The target is Stage V sporulation protein S from Bacillus subtilis.

Target sequence: MEILKVSAKSSPNSVAGALAGVLRERGAAEIQAIGAGALNQAVKAVAIARGFVAPSGVDLICIPAFTDIQIDGEERTAIKLIVEPR

Starting antibody Fv, numbered sequentially along each chain: VH: EVTLKESGPALVKPTQTLTLTCTFSGFSLSTPGVGVGWIRQPPGKALEWLANIFADDDKDYNPSLKNRLTISKDTSKNQVVLTMTNMDPVDTATYYCARFTPSGYDVWGQGTMVTVSS VL: DIQMTQSPSSLSASVGDRVTITCLASEDVYNVLAWYQQKPGKAPKLLIYAASSLESGVPSRFSGSGSGTDYTLTISSLQPEDFATYYCQQSFFASITFGGGTKVEIK

Co-folded model of the target and the binder:
């Protein structure tokens, strides 16, 4: 599963494009976000991707969960969004 | 048919503020996932991104120019406006506006040349 | 800030040659990479988006490949109308960055 690391500085439009590409190649994708700003961009990206892929007959779902990641040797809790076709 | 066109002054003096207008047709800047961006190109040099604005009024600026740039939109007029303060001769360039989508900048205006000199 | 390093800065090639242009990102851009063609005096034109997807109306001799930080534009059989400057661009991050450009000259 391909992992997209999203920050508050990420472009939801462009992440939506990346998400669509990963779904075409791998069938599912994971987005990781730390903090409210990054999560906002991640959720927007999923919403945009749903509109972008809908003409192809693809209906995306998004499953949020917690995950732990390593940043500079320290463990941090992030939100992951598992995105896949229904 | 999607079109964009840049308008504004061809000549600006150092320290003045540049205001450029992008007038577009064939799409709405109220559609989620659609944006308009500004890109410039000094003569003989590479493309440099300036700013994007999106349907939800989210805005992004080139960090090295952030203090000098303001982008806004008037959805009812199909216009996006870029303001750049404290112009300098190094800002002499062709300025483009372009539609931004999940596919990138898929439609560009023809560009407008702005010269900054005394 | 994401740096995009494009190489070569220029090249000369003959009609029919295979041309390869590379773009290196300073960090992963997750295939959110576009390629543009710009002819003298004209606005750029989108060729490739999402690293490998061909924009509508673009000839099939153009292809894009790569992942992570390393991306490539290939012209399989160079034509006279392909004389232009080519730019890569990442937009995964909101701070969008273009490469420095590759000028393709036809002998």

Every structure and binding outcome here is a computed prediction, not a measurement.

## Mutant 1

How would light-chain Y30H change the binder's engagement with the target? Predicted engagement is about unchanged, so the starting design remains the running best. In CDR-L1, histidine keeps tyrosine's packing against target L4 and adds K5. Contacts shift elsewhere, and heavy-chain D56 loses its salt bridge to target K44.

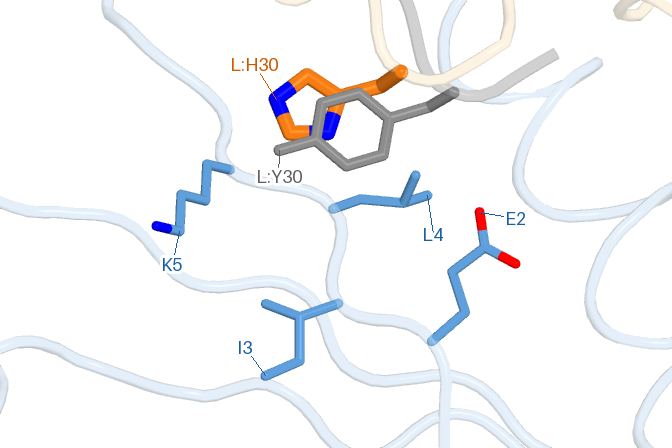
Light-chain Y30H, with the old side chain gray, the new one orange, and target E2, I3, L4 and K5 blue. Here and below, any dashes link polar atoms that lie close in one sampled model; the description keeps to bonds found in a majority of the models.

## Mutant 2

Does heavy-chain P102V clear the bar set by the running best? No, its predicted binding falls short. The CDR-H3 proline rests against target F52, whereas the valine mutant cannot be placed reliably. Proline's rigid ring may hold the loop in a useful shape.

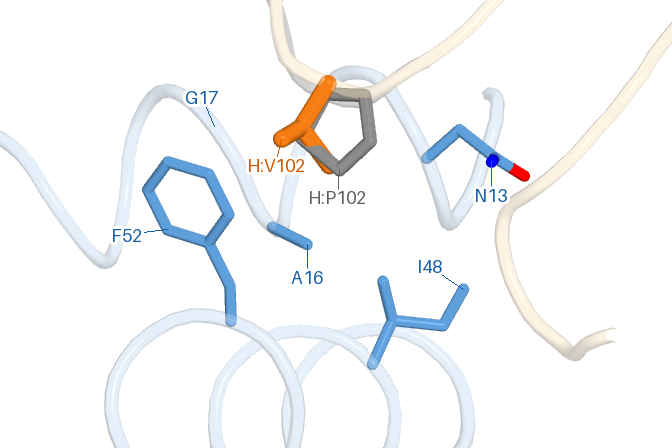
Heavy-chain P102V beside target N13, A16, G17, I48 and F52.

## Mutant 3

Does heavy-chain F54D give better affinity than the running best? No, predicted affinity is about equal. In CDR-H2, phenylalanine lies against target N13, while aspartate only grazes target K44 despite their opposite charges. The aromatic ring appears dispensable.

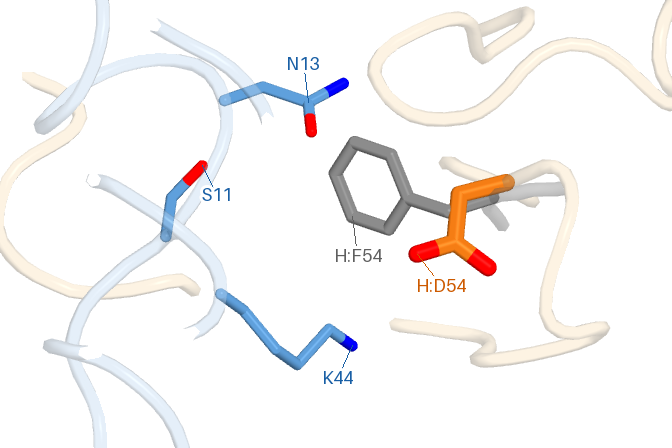
Heavy-chain F54D with target S11, N13 and K44.

## Mutant 4

Is light-chain V32W expected to increase affinity? No, a large decrease is expected. The CDR-L1 valine fits against S14 and A18 on a target helix, and tryptophan yields no dependable bound model. Its bulk probably exceeds the available room.

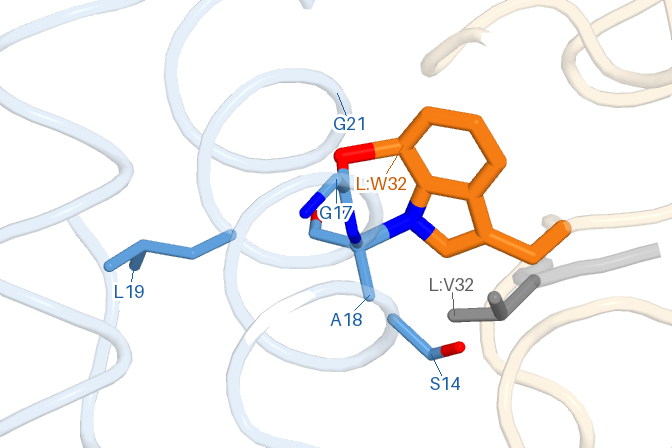
Light-chain V32W near target S14, G17, A18 and G21.

## Mutant 5

Is heavy-chain F100M/P102Y expected to keep, gain or lose binding? It is predicted to lose binding. The original CDR-H3 residues meet target N13 and F52, respectively. The mutant's placement is uncertain, and neither swap can be blamed alone.

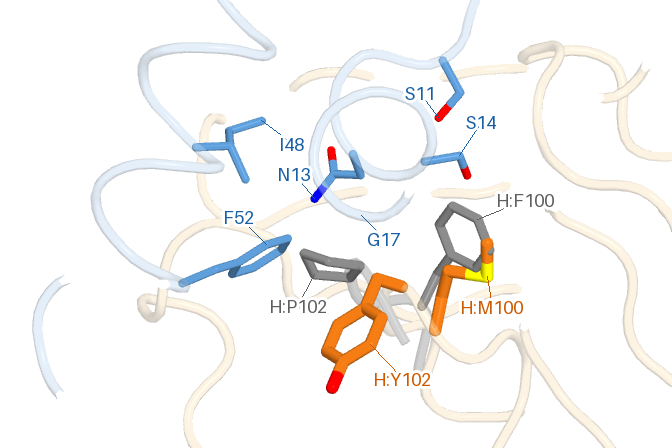
Heavy-chain F100M/P102Y with target N13, S14, I48 and F52.

## Mutant 6

How would light-chain Y30Q/L33F/A94P change engagement? Modelled engagement stays about the same. Glutamine trades packing on target L4 for packing on K5 and a hydrogen bond to its backbone. Light-chain position 33 makes no lasting target contact either way. In CDR-L3, proline, which lacks an amide hydrogen, replaces alanine's backbone hydrogen bond to target K9 with packing. These changes may offset each other.

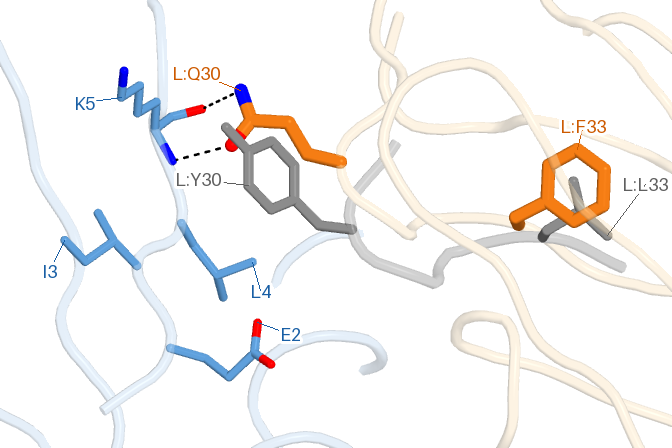
Light-chain Y30Q/L33F with target E2, I3, L4 and K5.

## Mutant 7

Is light-chain S91R/F92L at least as good as the running best? Yes, it roughly matches it in predicted binding. In CDR-L3, arginine retains the backbone hydrogen bond to target S14, while the side-chain bond moves from S14 to N13. Leucine only skims target S14, giving up phenylalanine's backbone bond to S11 and packing on V15. New contacts elsewhere may compensate.

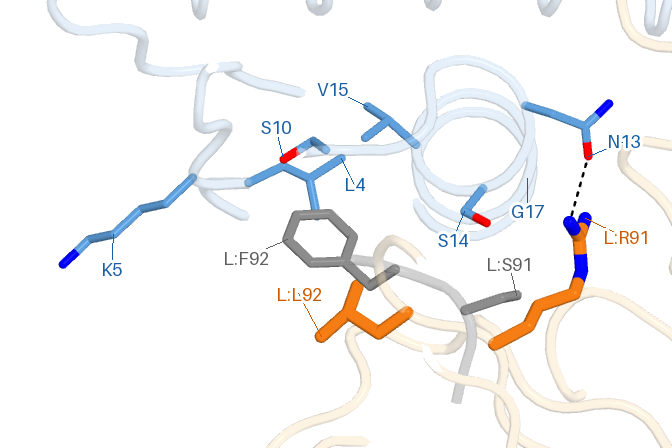
Light-chain S91R/F92L near target S10, N13, S14 and V15.

## Mutant 8

Does light-chain S91H give better affinity than the running best? No, predicted affinity is poorer. Serine hydrogen-bonds to target S14 through both backbone and side chain, but histidine hardly reaches it. The binder shifts position, and heavy-chain D56 loses its salt bridge to target K44.

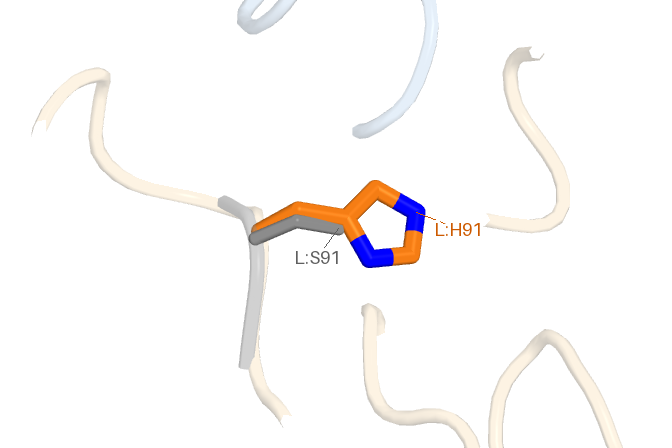
Light-chain S91H, with the old binder laid onto the new pose and no target residue close enough to draw.

## Mutant 9

Is light-chain Y30K/V32L expected to increase affinity? No, a large drop is expected. The original CDR-L1 residues cover target L4, S14 and A18, while the mutant has no trustworthy bound arrangement. Crowding at light-chain position 32 would agree with V32W, though the lysine could also contribute.

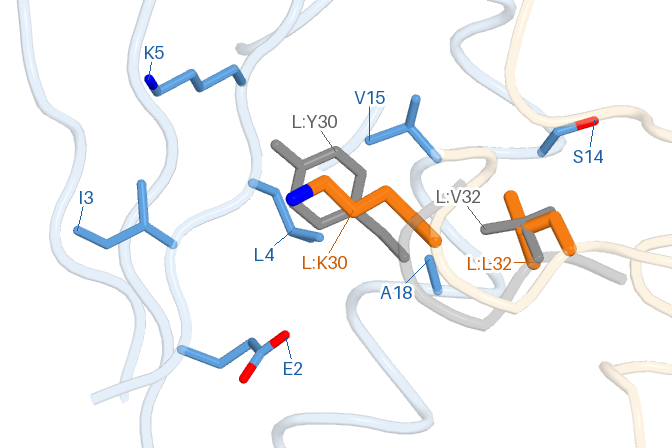
Light-chain Y30K/V32L with target L4, K5, S14 and A18.

## Mutant 10

Would heavy-chain S103K keep, gain or lose binding? It is predicted to keep it. The CDR-H3 serine brushes target F52, and the longer lysine lies against it. Heavy-chain G33 and D56 lose their bonds to target N13 and K44, perhaps cancelling any benefit.

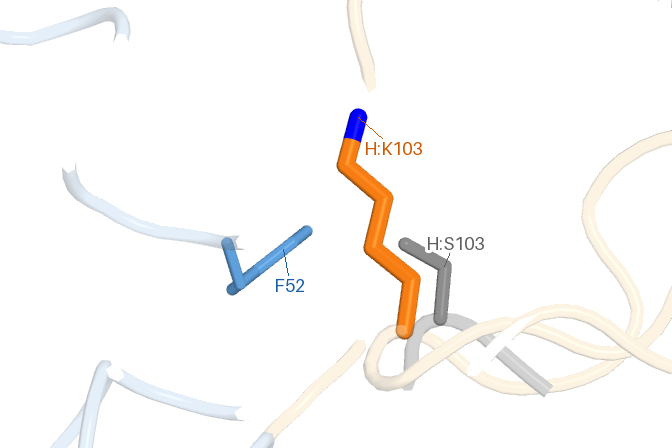
Heavy-chain S103K beside target F52.

## Mutant 11

How would light-chain Y30M change engagement? It slightly strengthens predicted engagement and becomes the running best. Methionine preserves the contact with target L4 and adds K5, plausibly because its flexible chain settles along this strand. Histidine reaches the same residues without a gain, but with losses elsewhere.

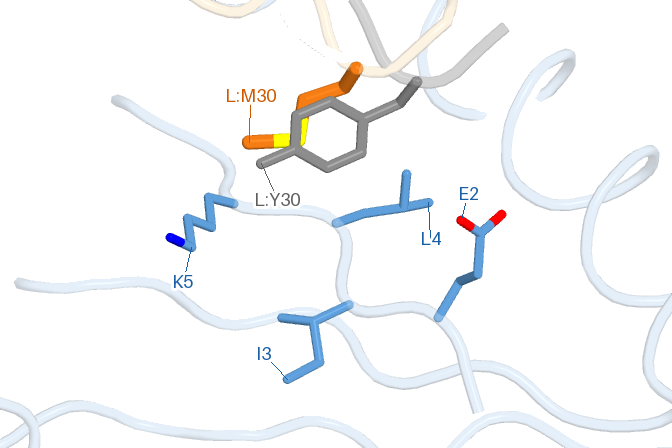
Light-chain Y30M alongside target E2, I3, L4 and K5.

## Mutant 12

Does light-chain S91H, now added to Y30M, clear the bar of the running best? Yes, predicted binding is about level, though the swap is not carried forward. Histidine keeps the backbone hydrogen bond to target S14 but loses serine's side-chain bond. A new salt bridge from heavy-chain D58 to target K44 may make up the difference.

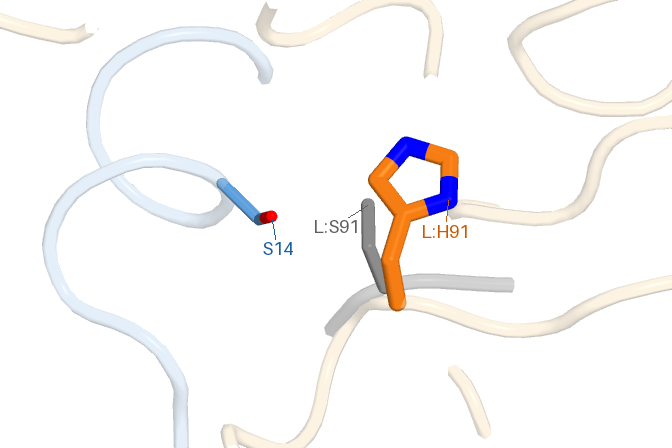
Light-chain S91H beside target S14.

## Mutant 13

Does heavy-chain F100R with light-chain M30Q/F93D give better affinity than the running best? Yes, predicted affinity is better, and all three swaps carry forward. Arginine replaces packing on target N13 with hydrogen bonds to N13 and S14. Glutamine leaves target L4, stays against K5 and bonds to its backbone. In CDR-L3, aspartate only skims target K9, S10 and S11, where phenylalanine leaned on K9. Pairing polar groups may explain the gain, but no swap earns the credit alone.

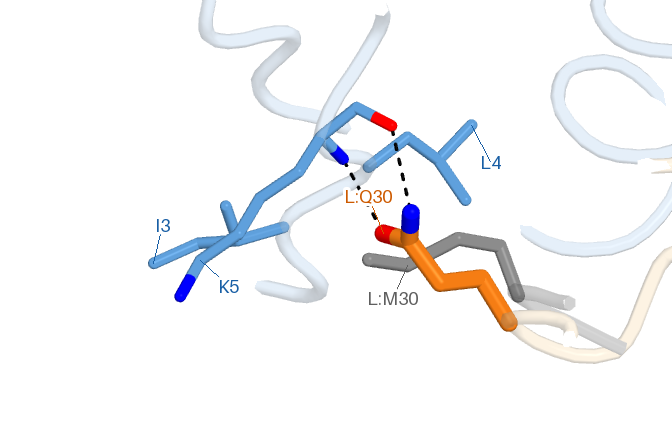
Light-chain M30Q with target I3, L4 and K5.

## Mutant 14

Is light-chain S91H expected to increase affinity in this new background? No, a large decrease is expected. Histidine keeps serine's hydrogen bonding to target S14 and adds packing, so local contacts do not explain the drop. Losses elsewhere may matter: heavy-chain D56 parts from target K44, and light-chain Y49 and S52 from target F52 and E25.

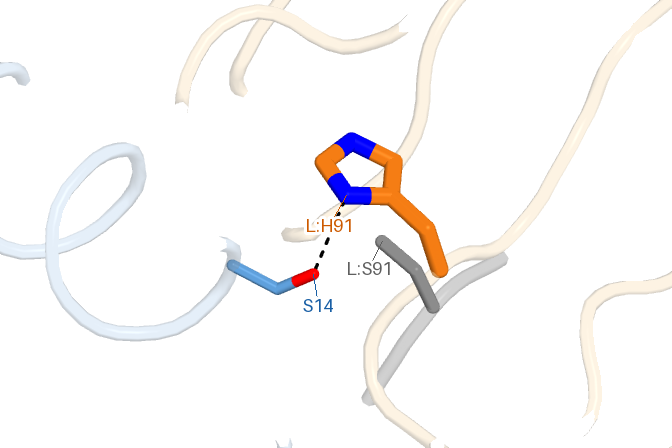
Light-chain S91H with target S14.

## Mutant 15

Is heavy-chain P102Y likely to keep, gain or lose binding? A large loss is predicted. Proline touches target A16 and F52, while tyrosine touches G17 and F52. Heavy-chain R100 and D56 lose their bonds to target N13 and K44, suggesting that replacing proline disturbs the surrounding fit.

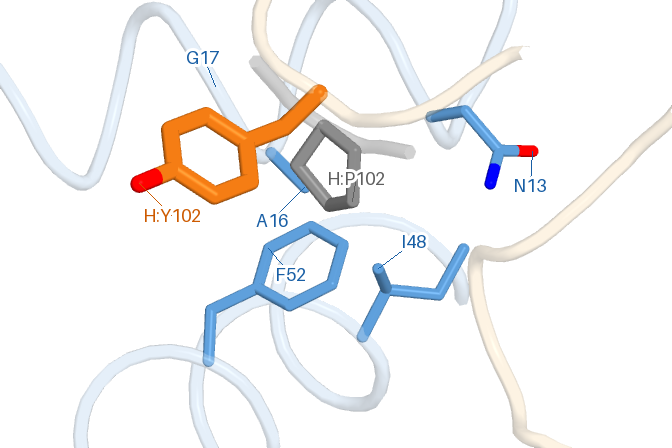
Heavy-chain P102Y near target N13, A16, G17, I48 and F52.

## Mutant 16

How would heavy-chain G33N with light-chain F92Q change engagement? The pair slightly strengthens predicted engagement and becomes the running best. In CDR-H1, asparagine packs against target I48 in place of glycine's backbone bond to N13. Glutamine, like the phenylalanine before it, only grazes target K5 and S10. The I48 contact may help, but the swaps are not tested separately.

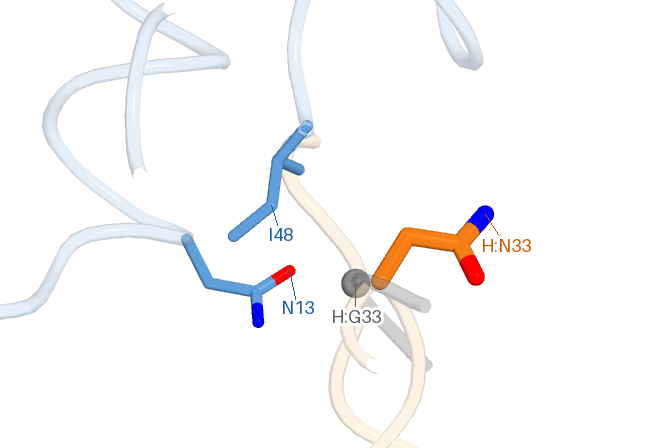
Heavy-chain G33N with target N13 and I48.

## What this target wants

Mutant 16 is the overall best, with far better predicted binding than the start and a moderately confident modelled interface. It carries heavy-chain G33N/F100R and light-chain Y30Q/F92Q/F93D.

Final design: VH: EVTLKESGPALVKPTQTLTLTCTFSGFSLSTPNVGVGWIRQPPGKALEWLANIFADDDKDYNPSLKNRLTISKDTSKNQVVLTMTNMDPVDTATYYCARRTPSGYDVWGQGTMVTVSS VL: DIQMTQSPSSLSASVGDRVTITCLASEDVQNVLAWYQQKPGKAPKLLIYAASSLESGVPSRFSGSGSGTDYTLTISSLQPEDFATYYCQQSQDASITFGGGTKVEIK

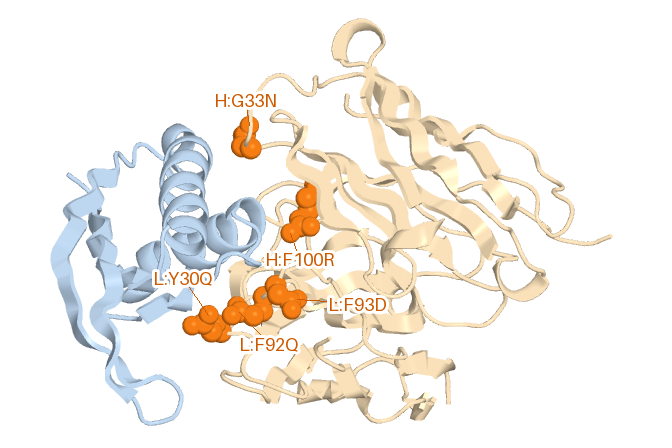
The final complex, with the target pale blue, the binder pale orange, and side chains that differ from the start as orange spheres.

The predictions favor hydrogen-bonding partners around target N13 and S14: arginine at heavy-chain 100, serine at light-chain 91, and the backbone of heavy-chain P32. For the hydrophobic target residues I48 and F52, they favor proline at heavy-chain 102, supported by heavy-chain N33 and S103 and light-chain Y49. Compact valine suits light-chain 32, while flexible methionine or glutamine at light-chain 30 follows target L4 and K5. Of the retained swaps, each improves the prediction only as part of a group, so individual contributions remain uncertain.

The final model also keeps heavy-chain D56 paired with target K44, light-chain S53 bonded to target R24, and the light-chain A94 backbone bonded to target K9. Aromatic rings appear optional at heavy-chain 54 and light-chain 30, 92 and 93.

The predictions argue against replacing heavy-chain P102 or enlarging light-chain V32. They also disfavor histidine at light-chain 91, which ranges from neutral to strongly unfavorable depending on the rest of the binder.